# A nanobody against a family 25 carbohydrate-binding protein

A tryptophan, large, flat and aromatic, is the most distinctive residue of the site considered here. It lies on a strand of a carbohydrate-binding family 25 protein from Syntrophomonadaceae, possibly one domain of a longer chain. The binder is a 113-residue nanobody. All structures and binding outcomes here come from computation, and none has been measured in the laboratory.

Target sequence: MASEIRMQGGVVASPYPVNTGENLKIIYNGLLAQSGADRVFLHMGYGPSTHWASIHDQEMMRTDRGFETTLKVERPDRINFCFKDSANNWDNNNGMNWSV

Starting nanobody: DVQLVESGGGLVQPGGSLRLSCAASESISINVMNAWYRQGPGEQRELVAVILSDGKIRYADSVKGRFTISRDNAKNMVYLLMSNLRPEDTAVYYCNRNPHRPWGQGTQVTVSS

Backbone model:
């Protein structure tokens, strides 16, 4: 049974911890979802939280829990992320972002 | 990358007012989300006020009724009008238009008698 972590700002990640090579599911129901965004993208990068590498956007699927996506963890580094919509808004967890 | 410059901070007595300004180094032709953050001594950075791209505004509970965010798209400026300031508002204030760009130097606000 995979463990999950519930983070502030409406984010759930599973499994936690996640290993390189595994799939990580992210569920988001925060500011953008509650503000009526029609499309939400996971915006992510690897490495130190002050210097994201290999930045990637991935569109999330709307569900009854908000927005969801699954990504393959390709590096052993910390994964940093936040969320964007199609109208140039973002939710960065009050400036802290999220990490796993 | 666009550089953002904060200004307008200073030393003010409790109950006082300040207006912070955020100027972008480049002109941007599209509306984007604008936000003010602050970081007090020994604290994590927190969101203070935000204007979404469609103009909707949200405030942190700690500043509702005291702070006003506004935007002048013609001048590419964003403002934070702070009134009825309290010692706990003492912080470095930052503006940002990107979720994780390097933060600028900010502008120091100190509320002290």
């Amino acid at each position: 049974m995979a463990s999950e972590i519930r983070m502030q700002g409406g984010v759930v990640a599973s499994p936690y911890p996640v290993n390189t090579g595994e799939n990580l599911k992210i569920i988001y129901n925060g500011l953008l979802a509650q503000s009526g965004a029609d499309r939400v993208f996971l915006h992510m990068g690897y490495g130190p939280s002050t210097h994201w590498a290999s930045i990637h956007d991935q569109e999330m699927m709307r569900t009854d829990r908000g927005f969801e996506t699954t990504l393959k963890v390709e590096r052993p580094d910390r994964i940093n992320f936040c969320f964007k919509d199609s109208a140039n808004n973002w939710d960065n967890n009050n400036g802290m972002n999220w990490s796993v | 990358d666009v550089q953002l410059v904060e200004s307008g901070g200073g030393l003010v007595q409790p109950g006082g007012s300040l207006r912070l300004s955020c100027a972008a180094s480049e002109s941007i032709s599209i509306n984007v989300m604008n936000a003010w953050y602050r970081q007090g001594p020994g604290e994590q950075r927190e969101l203070v006020a935000v204007i979404l791209s469609d103009g909707k505004i949200r405030y942190a509970d700690s500043v509702k009724g005291r702070f006003t965010i506004s935007r002048d798209n013609a001048k590419n400026m964003v403002y934070l009008l702070m009134s009825n300031l309290r010692p706990e508002d003492t912080a470095v204030y930052y503006c940002n238009r990107n979720p994780h760009r390097p933060w600028g130097q900010g502008t120091q606000v100190t509320v002290s008698s």

Numbering runs sequentially along each chain and follows no antibody scheme. Each mutant carries one or more swaps in the nanobody and is compared with the template, the best design up to that point.

## The CDR1 and CDR2 loops

I30S + A35I + L52R changes two positions in CDR1 and one in CDR2. The starting design has no reliable pose on the target, so the old residues have no known partners. The combination is expected to hurt, and the template stays. The mutant's pose is just as uncertain, and no single swap can be blamed.

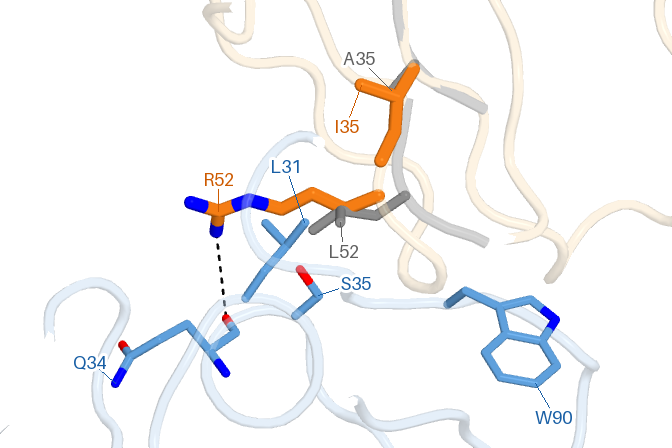
L52R and A35I near target Leu31, Gln34, Ser35 and Trp90, with the old binder laid onto the new pose, old side chains gray, new ones orange and target residues blue. Only one of the repeated predictions is pictured each time, with dashes for its possible hydrogen bonds; some don't hold up in repeat predictions, and the text doesn't count them.

S53L replaces a small CDR2 hydroxyl, also without assignable contacts, with a branched hydrocarbon. Predicted binding is reduced, and the swap is dropped. Neither design docks convincingly, so contacts offer no explanation.

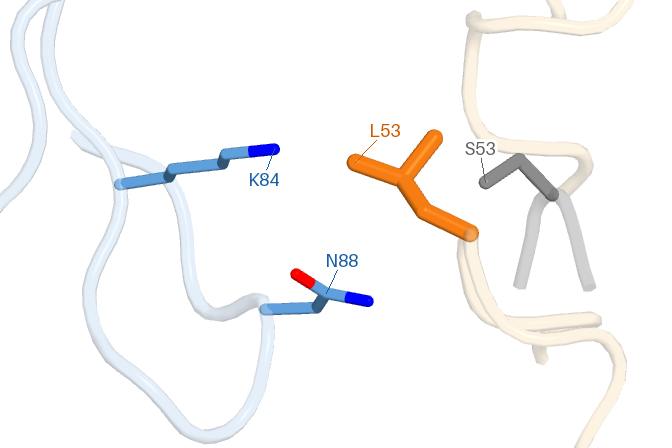
S53L near target Lys84 and Asn88, with the old binder laid onto the new pose.

L52F puts an aromatic ring in place of CDR2's Leu52, whose partners are likewise unknown. The modelled interface improves, and this mutant becomes the template. A credible pose now appears, with Phe52 against the target's Leu31, Ser35 and Asn89. The broad ring probably bridges the target's helix and strand in a way that leucine cannot.

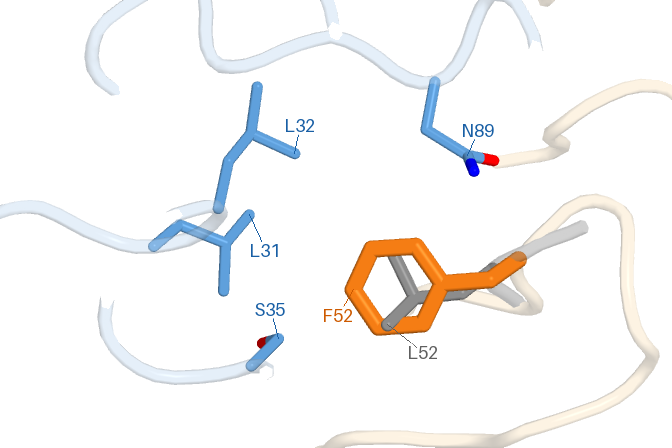
L52F with target Leu31, Leu32, Ser35 and Asn89.

## Around the target's Asn89 and Trp90

S53W changes a serine that, in this template, hydrogen-bonds to target Asn89 through both backbone and side chain. Predicted affinity falls sharply, and the serine stays. The mutant has no dependable pose. An indole is probably too bulky for such a close polar contact.

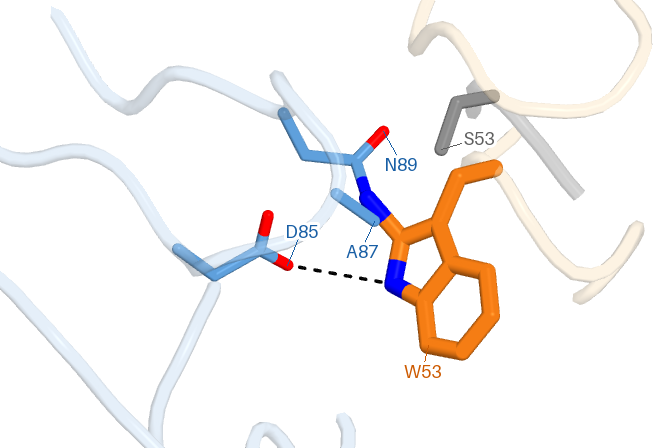
S53W with target Asp85, Ala87 and Asn89.

N96V alters the nanobody's Asn96, at the base of CDR3, which only grazes target Trp90. The swap is predicted to destabilize the complex severely and is discarded. The pose becomes uncertain, which so light a contact hardly explains. The asparagine may help to shape CDR3.

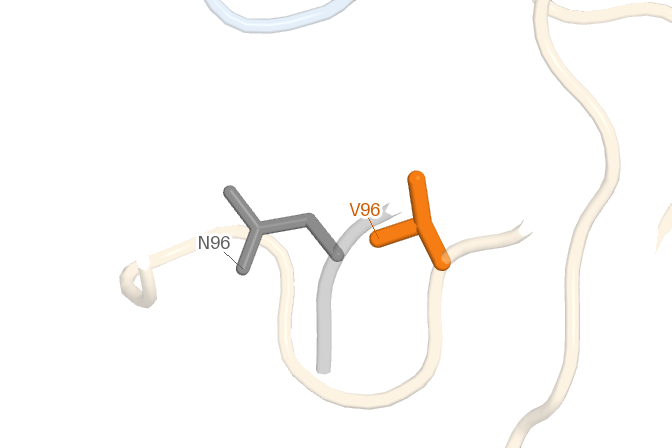
N96V, with no target residue near enough to be drawn.

S53K exchanges the serine bonded to target Asn89 for a long, positively charged side chain. Predicted binding is greatly reduced, so the template is unchanged. Again no clear pose remains. Lysine can donate hydrogen bonds, but its amine probably reaches too far to replace the short hydroxyl.

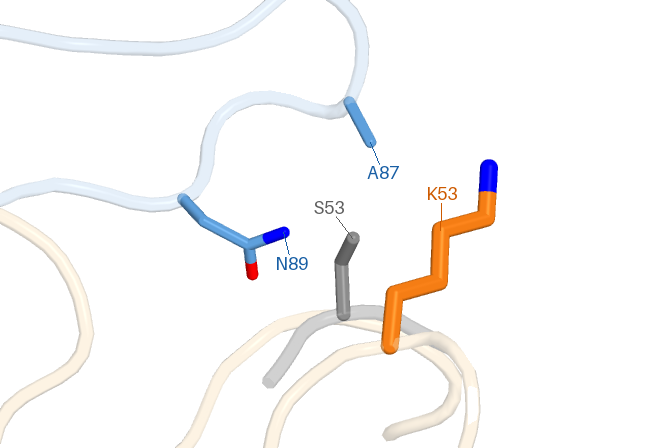
S53K with target Ala87 and Asn89.

F52N puts a small amide in place of the ring that rests on target Leu31, Ser35 and Asn89. The modelled interface deteriorates badly, and Phe52 is kept. The mutant cannot be placed with confidence, likely because asparagine offers neither the reach nor the nonpolar surface of the ring.

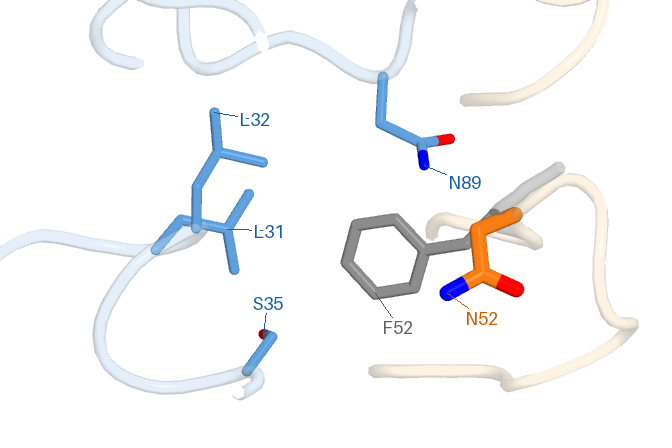
F52N with target Leu31, Leu32, Ser35 and Asn89, the mutant laid onto the earlier design's pose.

## The target's helix and the neighbouring strand

R58V shortens a CDR2 arginine that hydrogen-bonds to target Ser35. Predicted affinity rises substantially, and the mutant takes over as template. Val58 only brushes target Leu31 and Ser35, but contacts shift elsewhere. The backbone hydrogen bond to target Asn94 passes from the nanobody's Leu47 to its Arg45, and the nanobody's His100 leaves target His43 and Trp52. Removing the long arginine may let the whole binder settle differently, a gain that would outweigh the lost hydrogen bond.

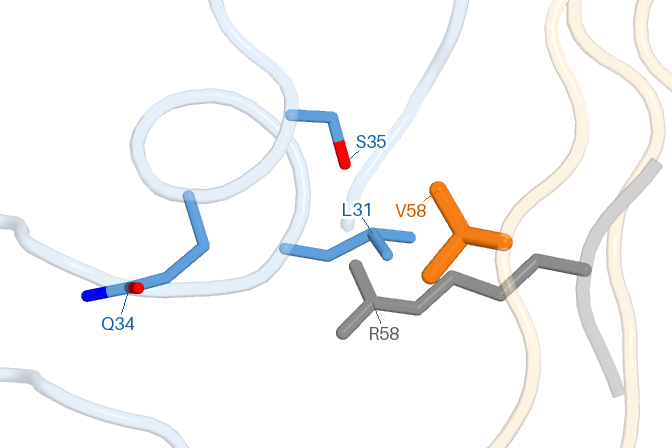
R58V with target Leu31, Gln34 and Ser35.

S53T + H100W + R101T changes the serine bonded to target Asn89 and two CDR3 residues that have no lasting target contact. Together the swaps are expected to help, and all three enter the template. Thr53 keeps the bonds to Asn89, adds one to the backbone of target Ala87, and packs against target Asn88 and Asn89. Trp100 lies against target Trp90, Thr101 makes no steady contact, and the nanobody's Pro99 loses a backbone hydrogen bond to target Asn92. Both the retained hydroxyl with its added methyl and the pairing of tryptophans are plausible gains, but their contributions cannot be separated.

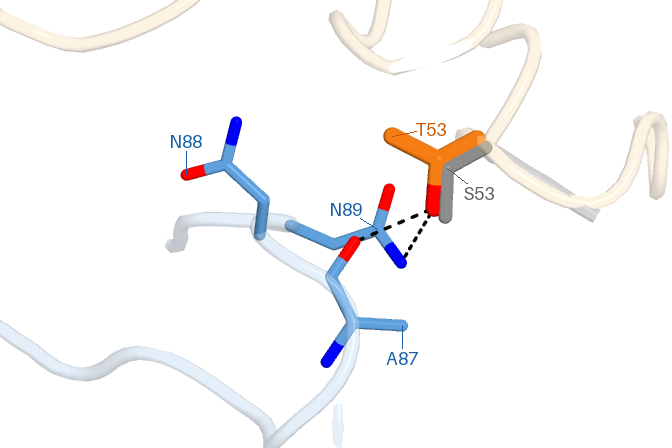
S53T with target Ala87, Asn88 and Asn89.

F52Y adds a hydroxyl to the ring that sits on target Leu31, Ser35 and Asn89. Predicted binding is much reduced, and the swap is rejected. No reliable pose survives. The tip of the ring may have no room for another atom, or no partner for a buried hydroxyl.

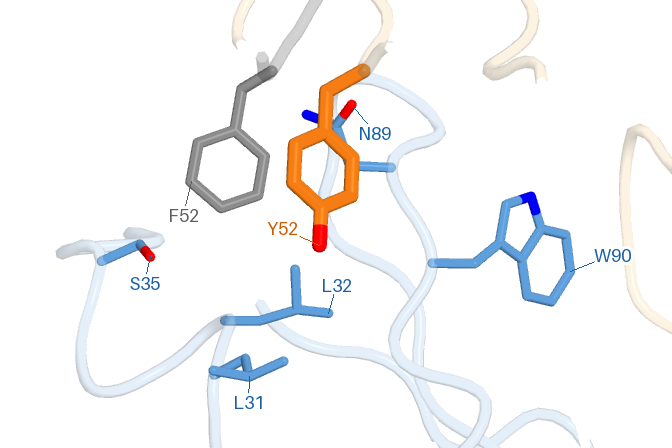
F52Y with target Leu31, Leu32, Ser35, Asn89 and Trp90.

F52I + V58I + P99D replaces that same ring, the valine lightly touching target Leu31 and Ser35, and a CDR3 proline packed against target Trp90. The set is predicted to destabilize the complex strongly, and none of it is kept. Both isoleucines pack only against Ser35, and Asp99 scarcely reaches Trp90. The nanobody's Leu47 loses target Leu31, while its Trp100 gains target Trp52. Poorer nonpolar cover of Leu31 and Trp90 is a likely cause, though no one swap is isolated.

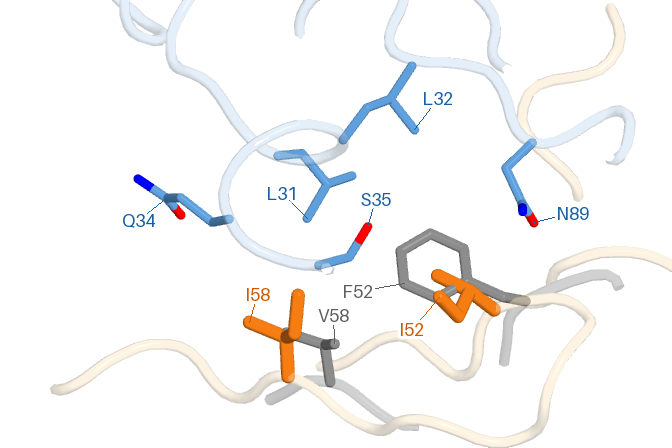
F52I and V58I with target Leu31, Leu32, Gln34, Ser35 and Asn89.

F52M tries a flexible, nonpolar chain where the ring spans target Leu31, Ser35 and Asn89. Predicted affinity falls, and phenylalanine stays. Met52 holds on to Asn89 but loses both helix residues. Hydrophobicity alone seems insufficient without the ring's breadth.

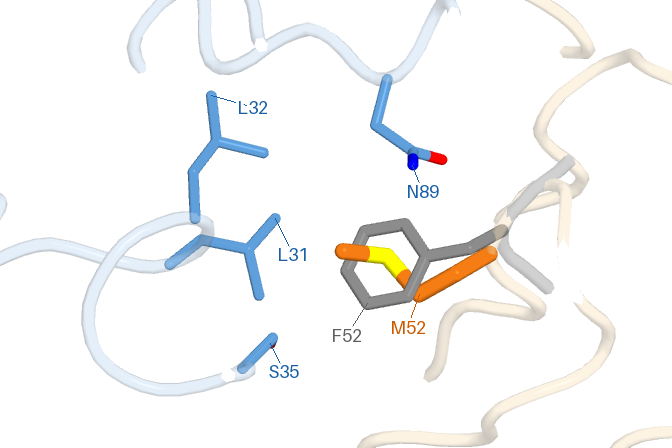
F52M with target Leu31, Leu32, Ser35 and Asn89.

T53D replaces the threonine that hydrogen-bonds to target Ala87 and Asn89 and packs against Asn88 and Asn89. The modelled interface deteriorates severely, so Thr53 remains. The pose is no longer trustworthy. Aspartate is short, but it normally cannot donate a side-chain hydrogen bond, and its charge is probably costly to bury here.

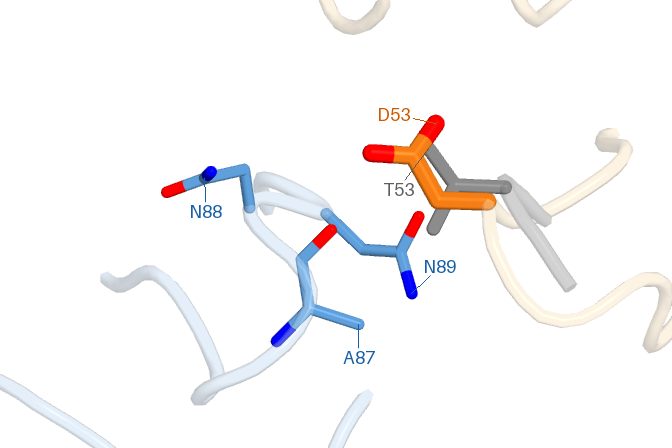
T53D with target Ala87, Asn88 and Asn89.

## CDR1, CDR2 and CDR3 along the strand

N31R lengthens a CDR1 asparagine that barely reaches target Asn88. Predicted binding is essentially unchanged, and the template stands. Arg31 forms a backbone hydrogen bond with Asn88, which apparently adds little at the edge of the interface.

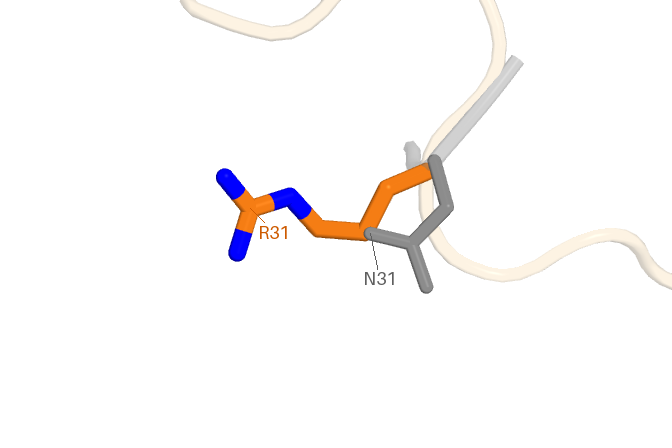
N31R, with no target residue close enough to appear.

N98D turns a CDR3 amide, in slight contact with target Trp90, into a carboxylate of similar shape. The swap is predicted to stabilize the complex and joins the template. Asp98 touches Trp90 just as lightly, so the contacts do not explain the gain. An effect on loop shape or overall charge is possible.

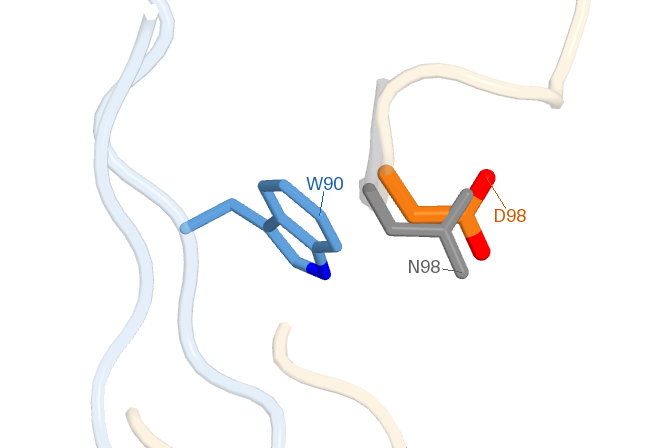
N98D with target Trp90.

F52Y is now made in the template carrying Asp98, where Phe52 still meets target Leu31, Ser35 and Asn89. It is expected to hurt badly and is set aside. The pose again becomes uncertain, supporting the inference that this spot cannot accommodate a hydroxyl on the ring.

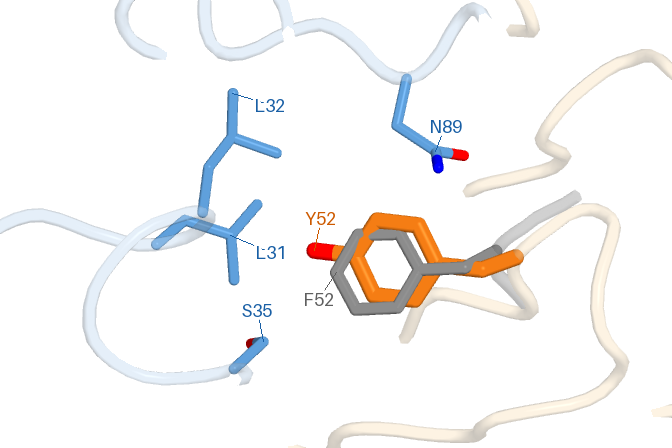
F52Y with target Leu31, Leu32, Ser35 and Asn89, the mutant laid onto the earlier design's pose.

N31Q adds one methylene to the CDR1 asparagine that grazes target Asn88. Predicted affinity stays about level, and Asn31 is retained. Gln31 has no persistent target contact. As with arginine, the result suggests that little depends on this side chain.

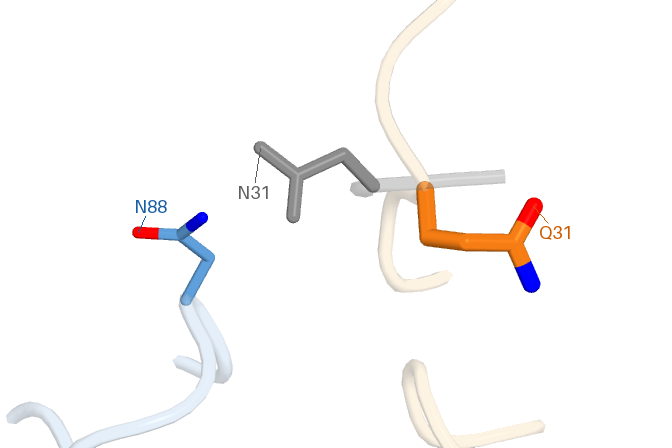
N31Q with target Asn88.

## The whole interface

The best design carries L52F + S53T + R58V + N98D + H100W + R101T. Its predicted binding is greatly improved over the start, and its interface is modelled with confidence.

Final nanobody: DVQLVESGGGLVQPGGSLRLSCAASESISINVMNAWYRQGPGEQRELVAVIFTDGKIVYADSVKGRFTISRDNAKNMVYLLMSNLRPEDTAVYYCNRDPWTPWGQGTQVTVSS

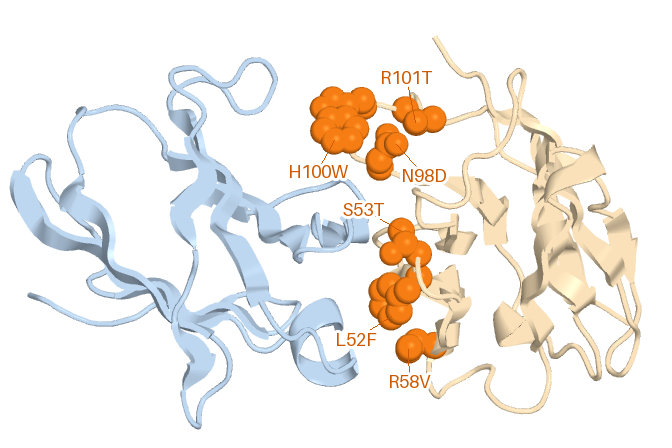
The whole final complex, with the target pale blue, the binder pale orange and side chains that differ from the start as orange spheres.

The predictions favor a precisely fitted CDR2. Position 52 does best with phenylalanine, spanning target Leu31, Ser35 and Asn89. Position 53 suits a small, neutral hydroxyl, serine or threonine, hydrogen-bonded to target Asn89. At position 58, valine is much preferred to arginine, while the nanobody's Lys56 bonds to the backbone of target Ser35.

Target Trp90 is covered by the nanobody's nonpolar Met33, Pro99 and Trp100, although none was tested alone. Nearby, the predictions favor asparagine at binder position 96 and aspartate at 98. The framework contributes too: Leu47 meets target Leu31, Gln44 meets target Met96, and Tyr37, Arg45 and Trp103 gather around target Asn94.

Binder position 31 tolerates the polar residues tried. The predictions argue against tyrosine, asparagine or methionine at 52, bulk or charge at 53, and valine at 96.